# A minibinder against a winged helix-turn-helix regulator

The starting design was a 69-residue helical minibinder that lay against a winged helix-turn-helix transcriptional regulator from Oceanipulchritudo coccoides, mainly along its own first helix.

Target sequence: MMRLLSHPERLKILCHLGVEGELNVGEILKRIPLSGSALSQHLAKLRKEGLVQTRKDRQTIYYRVGREDVMEILATLHGLYCEN

Starting binder sequence: MSEEGFEDFLYAIRDLLSLGINDEDQWKKGEKVAEDFAKENPEASEEEYFKVAEETVDKLVEEKRKENQ

The predicted pose of the binder on its target:
């Protein structure tokens, strides 16, 4: 958790996924001003840490928060860190 | 290259392709490029993989557009 706070973009990604359920890269980019490559790099780190999970629909990958404890933390912190 | 690095490379190609042209033929071409790059560049860094993924997708999108013209 403390390492997420040092990566504000990753925290924002998790916040949007937590609120909206599942998003693909194009949908995430509409909410967060990143390049596609930068977003993909953040998602790779989150995936490796188990913080997001993936579902494939045809050729498109959808991302969601992968841990219940992270969902609870995001819900608690939402107003402090997720709305900027 | 590590299996995790290669998996990240494939995810990057699929993510970026989905922003443009999202079909199985393009995915298969992207996968082939990833395999060839990994074989030729076993010590490539994560940054290099993501850069190549972006370049590969740009090329595949341009090729598809020319086929449609």
């Amino acid at each position: 958790m403390m390492r997420l706070l040092s990566h504000p973009e990753r925290l924002k990604i998790l916040c949007h996924l937590g609120v909206e359920g599942e998003l693909n890269v194009g949908e995430i980019l509409k909410r967060i001003p990143l390049s596609g490559s930068a977003l993909s790099q953040h998602l790779a780190k989150l995936r490796k840490e188990g913080l997001v999970q993936t579902r494939k629909d045809r050729q498109t990958i959808y991302y969601r928060v992968g841990r219940e404890d992270v969902m609870e933390i995001l819900a608690t912190l939402h107003g402090l860190y997720c709305e900027n | 290259m590590s299996e995790e690095g290669f998996e990240d490379f494939l995810y990057a190609i699929r993510d970026l392709l989905s922003l443009g042209i999202n079909d199985e033929d393009q995915w298969k071409k992207g996968e082939k490029v990833a395999e060839d790059f990994a074989k030729e560049n076993p010590e490539a860094s994560e940054e290099e993989y993501f850069k190549v993924a972006e370049e590969t997708v740009d090329k595949l999108v341009e090729e598809k557009r020319k086929e449609n013209q």

At one end of helix 1, binder E4 rested against target K48, and binder D8 formed salt bridges with target R47 and K48. Binder Y11 and R14 lay on the target's strands, while D15, L16 and L19 met its helices. From helix 2, binder W27 reached target Q59. From helix 3, binder E46 paired with target K45, and binder F50 covered target S40 and Q41.

All structures and binding outcomes here were computed, and none was measured. Each variant was compared with the parent sequence, meaning the best design up to that point.

## Contacts with the target's helices and strands

The L16->F + F50->W variant's predicted affinity fell far below that of the parent sequence. Binder L16 had sat against target G36, and binder F50 against target S40 and Q41. The variant could not be placed reliably on the target. Larger side chains may have crowded these helical surfaces, but neither mutation could be blamed individually, and both were dropped.

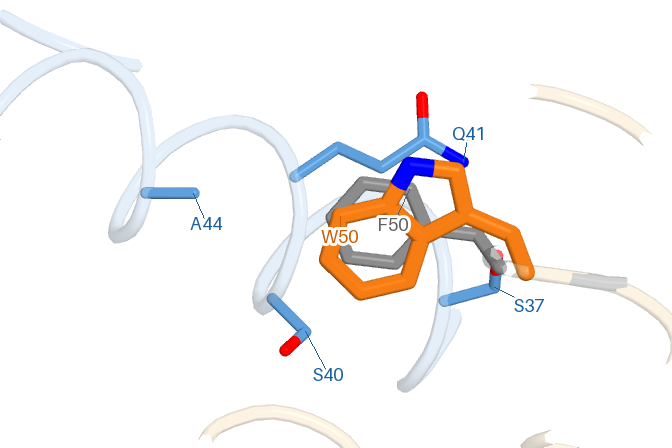
Binder F50->W is shown near target S37, S40, Q41 and A44, with the old side chain gray, the new one orange and target residues blue. In every panel, a dashed line is a polar contact in that particular model; the description keeps to bonds found in a majority of the models.

G5->D + R14->Y likely made a tighter binder than the parent sequence. Binder G5 had no lasting contact, whereas D5 formed a salt bridge with target K48. Binder R14 had hydrogen-bonded to target Q59 but held its positive charge close to target K56. Y14 gave up that bonding and lay against target I61, and binder F50 lost contact with target S40. The new charge pair, relief of repulsion, or both could have helped. Both mutations were carried forward.

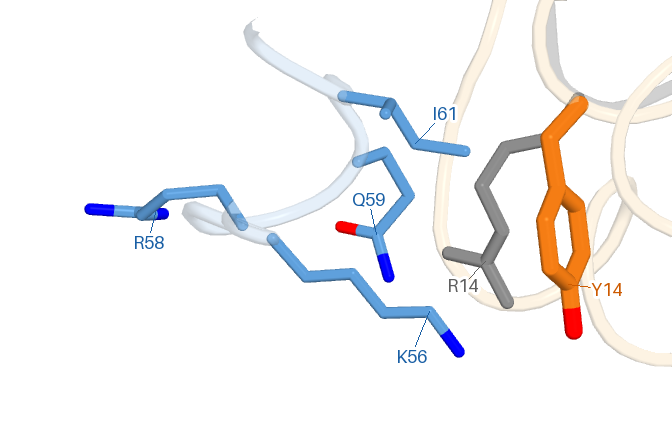
Binder R14->Y is shown with target K56, R58, Q59 and I61.

Y14->H against the parent sequence was a tie in predicted binding. The smaller ring only grazed target I61, and binder D15 lost its hydrogen bond to target S40. Neither loss appeared to matter much here. Y14 stayed.

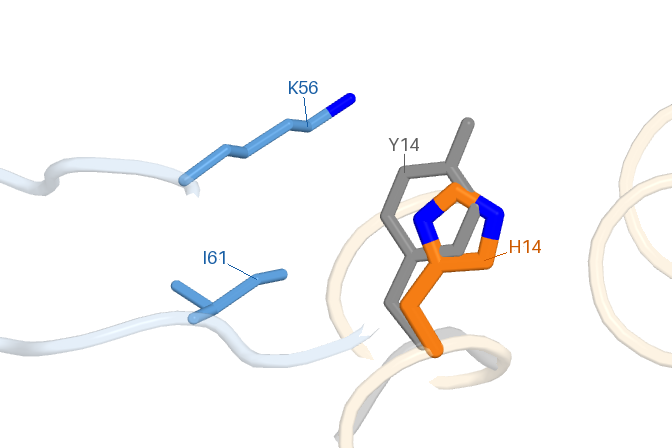
Binder Y14->H is shown with target K56 and I61.

There was reason to expect that V57->A strengthened binding. Neither side chain at this helix 3 position held a contact with the target. Elsewhere, binder D15 lost its hydrogen bond to target S40, and binder N22 let go of target Q59. These changes did not explain the gain, which may have arisen within the binder's fold. A57 was kept.

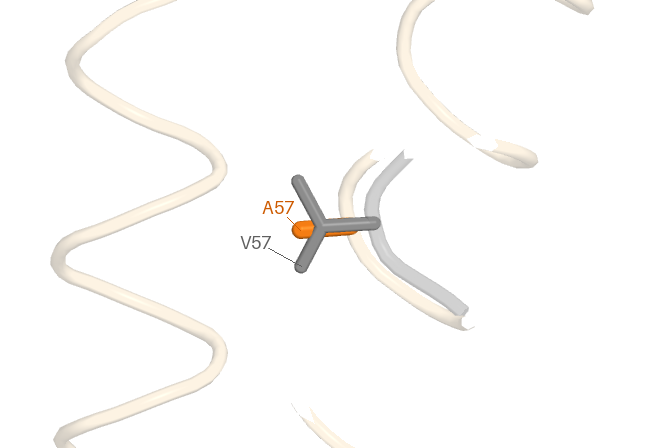
Binder V57->A is shown, with no target residue near enough to draw.

## Around target Q59 and T60

The S18->R variant's interface was predicted to bind worse than that of the parent sequence. Binder S18, in helix 1, had only brushed target Q59, whereas arginine reached target T60 and hydrogen-bonded to it. The added contact left the decline unexplained, and the mutation was not retained.

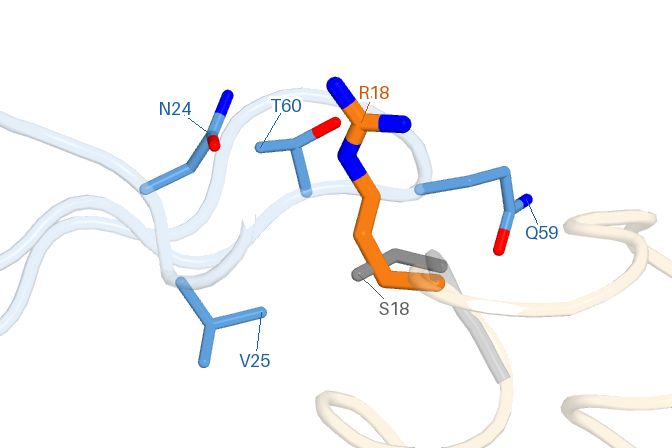
Binder S18->R is shown with target N24, V25, Q59 and T60.

The W27->Y variant's affinity probably rose above that of the parent sequence. Binder W27 had spread across target K56, Q59 and T60, while the smaller tyrosine touched only Q59. Binder Y14 now reached target K56 and Q59, and binder E7 replaced Y11 against target R47. Removing bulk from helix 2 may have let helix 1 settle better against the target. Y27 was carried forward.

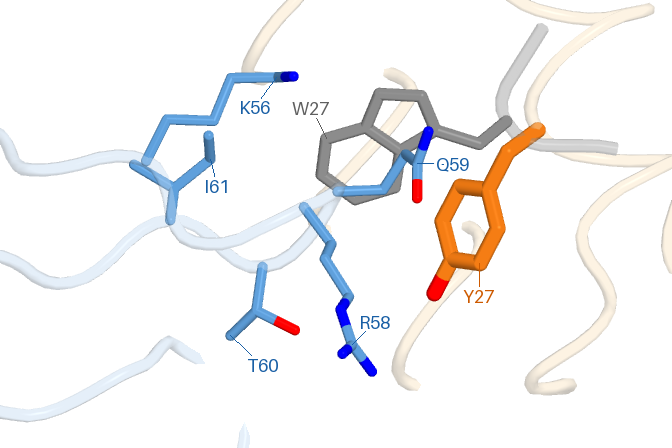
Binder W27->Y is shown with target K56, R58, Q59, T60 and I61.

## The target's basic patch and the ends of helix 1

D8->K + F50->N likely made a far looser binder than the parent sequence, and the variant had no dependable modelled position on the target. Binder D8 had paired with target R47 and K48, so lysine brought positive charge to an already positive patch. Asparagine removed the binder ring that had covered target Q41 and A44. Either could have been costly, and both were discarded.

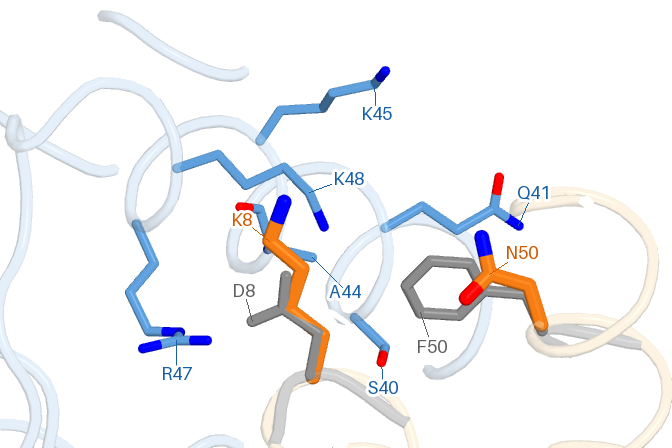
Binder D8->K + F50->N is shown laid onto the earlier design's pose, with target S40, Q41, A44, K45, R47 and K48.

E4->F + E46->Q against the parent sequence gave the parent a large advantage in predicted binding. Binder E4 had rested on target K48, but phenylalanine found no stable partner. Binder Q46 scarcely reached target K45, with which E46 had formed a salt bridge. Binder Y11 regained target R47, while D15 lost target I61 and F50 lost target A44. Removing acids beside a basic surface plausibly hurt, though the mutations were not separated. Neither was kept.

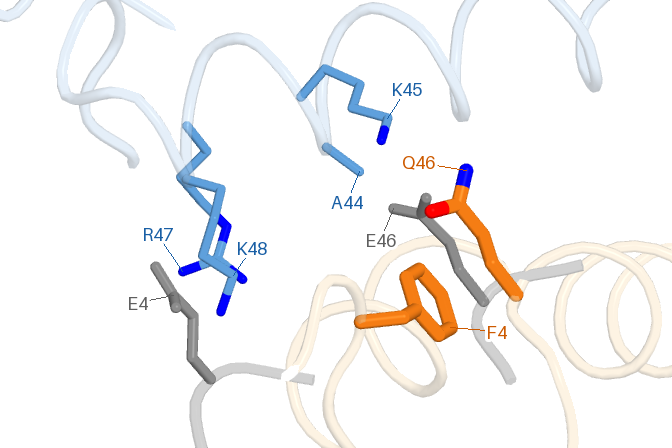
Binder E46->Q + E4->F is shown with target A44, K45, R47 and K48.

S18->R was tried again, now alongside Y27, and there was reason to expect stronger binding than with the parent sequence. Serine had no lasting contact here. Arginine again hydrogen-bonded to target T60 and this time also lay against target N24, while binder D15 lost target I61. Only W27->Y distinguished this parent from the one in the earlier attempt. Tryptophan had itself touched target T60, so its replacement may have left the arginine room to fit. R18 was adopted.

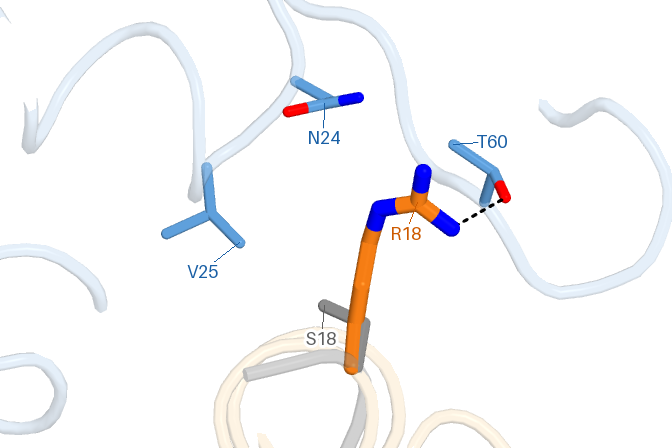
Binder S18->R is shown with target N24, V25 and T60.

## Helix 3 and the loop before it

The Y49->H variant's interface was predicted to bind far worse than that of the parent sequence. Binder Y49 had hydrogen-bonded to target K48, whereas histidine made no steady contact. The shorter side chain probably could not reach the lysine, and the tyrosine may also have supported the binder's own packing. Y49 stayed.

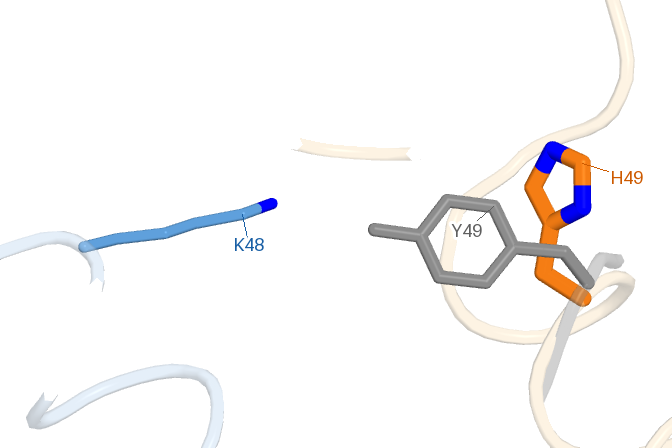
Binder Y49->H is shown with target K48.

The E47->A variant's affinity probably stayed level with that of the parent sequence. Unlike its neighbor E46, binder E47 had no partner on the target, and alanine gained none. This suggested that an acid's value depended on its placement. The mutation was not kept.

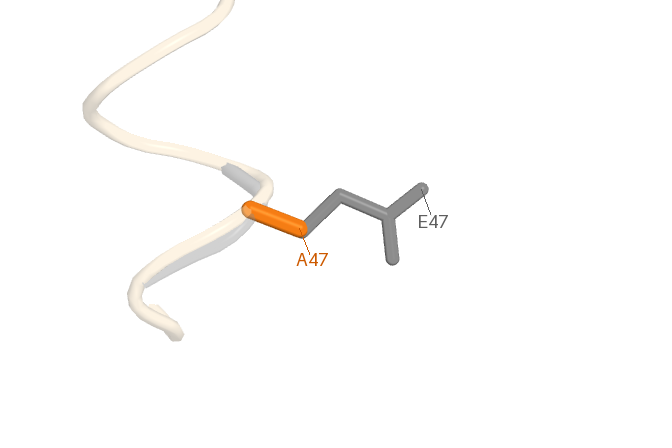
Binder E47->A is shown, with no target residue within drawing range.

K59->R likely made the binder neither tighter nor looser. The exchange preserved a positive charge in helix 3, and neither side chain engaged the target. The parent sequence was retained.

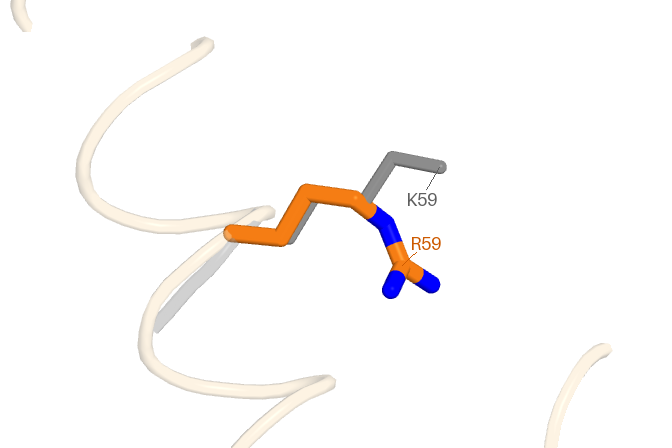
Binder K59->R is shown without target residues, as none lay close enough.

E43->D against the parent sequence came out even in predicted binding. Shortening this binder loop residue preserved its charge, and both acids stayed clear of the interface. E43 remained.

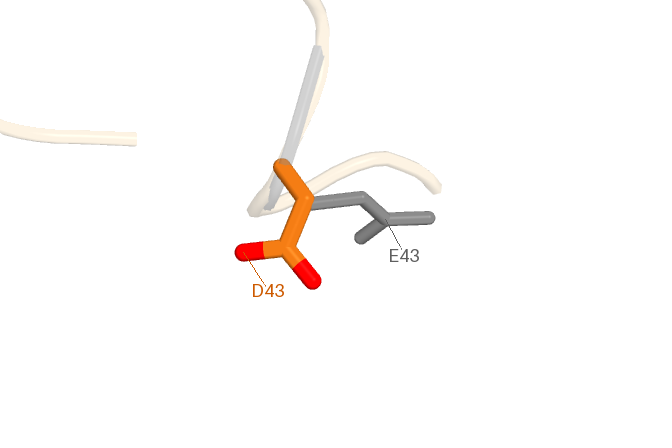
Binder E43->D is shown, with the target too distant to draw.

There was reason to expect that N41->H left binding neither stronger nor weaker. In the same binder loop, neither the amide nor the ring held a contact with the target. The mutation was set aside.

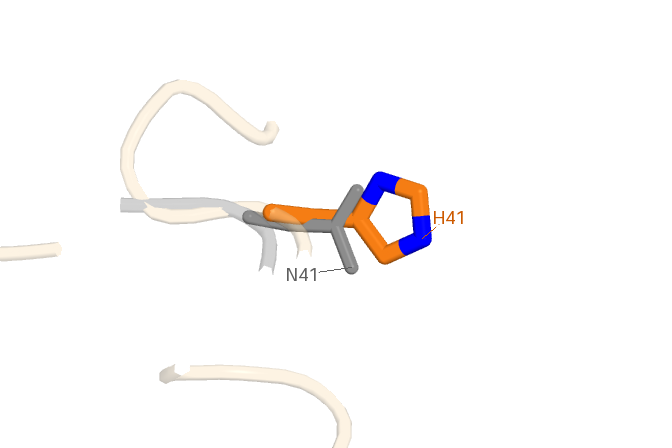
Binder N41->H is shown, with no target residue nearby to draw.

## Along helix 1

The E4->D variant's interface was predicted to bind no differently from that of the parent sequence. Binder E4 had leaned on target K48, while D4 formed salt bridges with target R47 and K48 and a backbone hydrogen bond with R47. These may have added little because binder D5 and D8 already served that patch. E4 stayed.

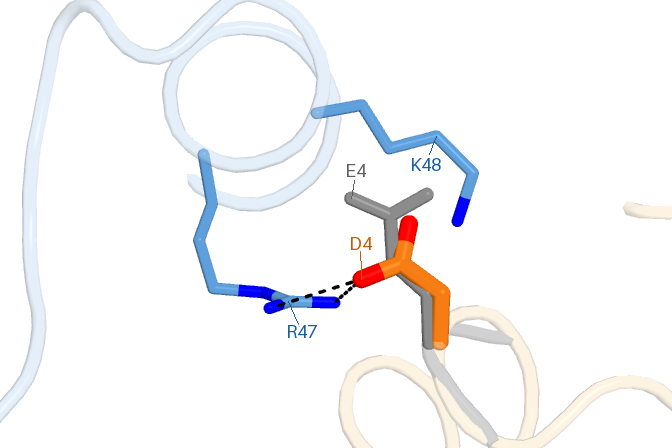
Binder E4->D is shown with target R47 and K48.

The Y14->Q variant's affinity probably sank below that of the parent sequence. Binder Y14 had covered target K56, Q59 and I61. Glutamine kept I61 and hydrogen-bonded to K56, but lost Q59. Binder R18 also lost its packing against target T60, although Y11 gained contact with target R47 and a hydrogen bond to target T54. Since histidine had been tolerated in an earlier parent, a flat ring may have suited this site better than a flexible amide. Y14 was retained.

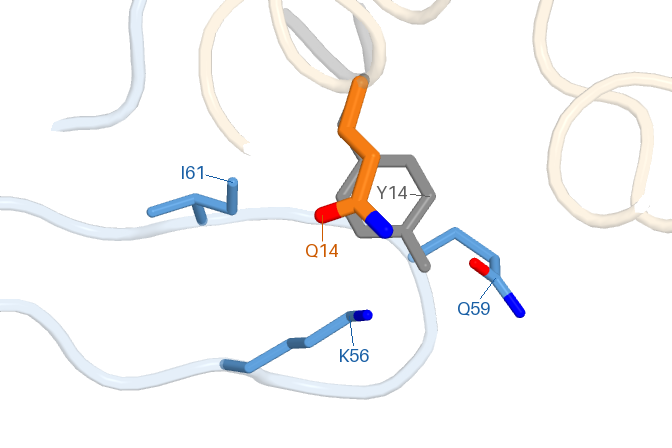
Binder Y14->Q is shown with target K56, Q59 and I61.

D8->I likely made a looser binder than the parent sequence. Isoleucine still touched target A44, R47 and K48, but could not form the aspartate's salt bridges. Binder E4 lost target K48, while Y11 gained target R47 and K56, and D15 regained target I61. The extra packing apparently did not replace the charge pairing, and D8 stayed.

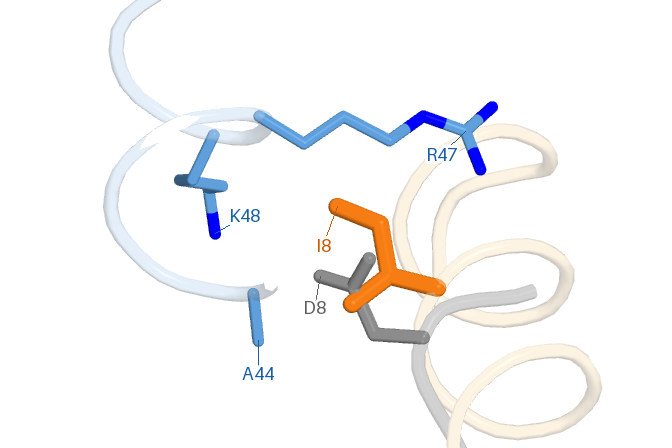
Binder D8->I is shown with target A44, R47 and K48.

## What the target wanted from a binder

The best design combined G5->D + R14->Y + S18->R + W27->Y + V57->A. It had a confidently modelled interface and was predicted to bind far better than the starting design.

Final binder sequence: MSEEDFEDFLYAIYDLLRLGINDEDQYKKGEKVAEDFAKENPEASEEEYFKVAEETADKLVEEKRKENQ

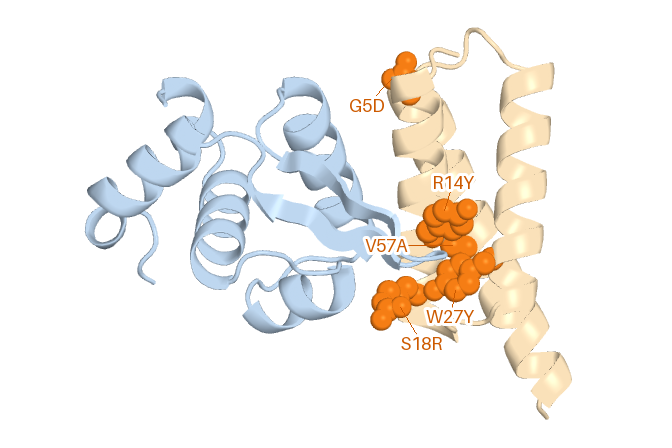
The final complex is shown with the target pale blue, the binder pale orange and the side chains that differ from the start as orange spheres.

The predictions favored acids facing target K45, R47 and K48. The clearest case was binder D8, accompanied by D5, E7, E46 and either acid at position 4. They also favored tyrosine at binder position 49, where it could reach target K48.

On the target's strands and the adjoining loop, the predictions favored a ring at binder position 14, tyrosine over tryptophan at 27, and arginine at 18 once that tyrosine was present. Alanine was preferred to valine at 57, for reasons the contacts did not reveal. Binder Y11 on target T54 and I61, D15 bonded to target Y63, L16 on target G36, L19 on target V25 and L29, and F50 on target S40, Q41 and A44 also carried the interface, though none was mutated alone.

The predictions argued against removing acids that faced the basic patch, shortening binder Y49 to histidine, or enlarging binder L16 and F50 together. The substitutions tried at binder positions 41, 43, 47 and 59 made no evident difference, and extra polar contacts alone did not guarantee better predicted binding.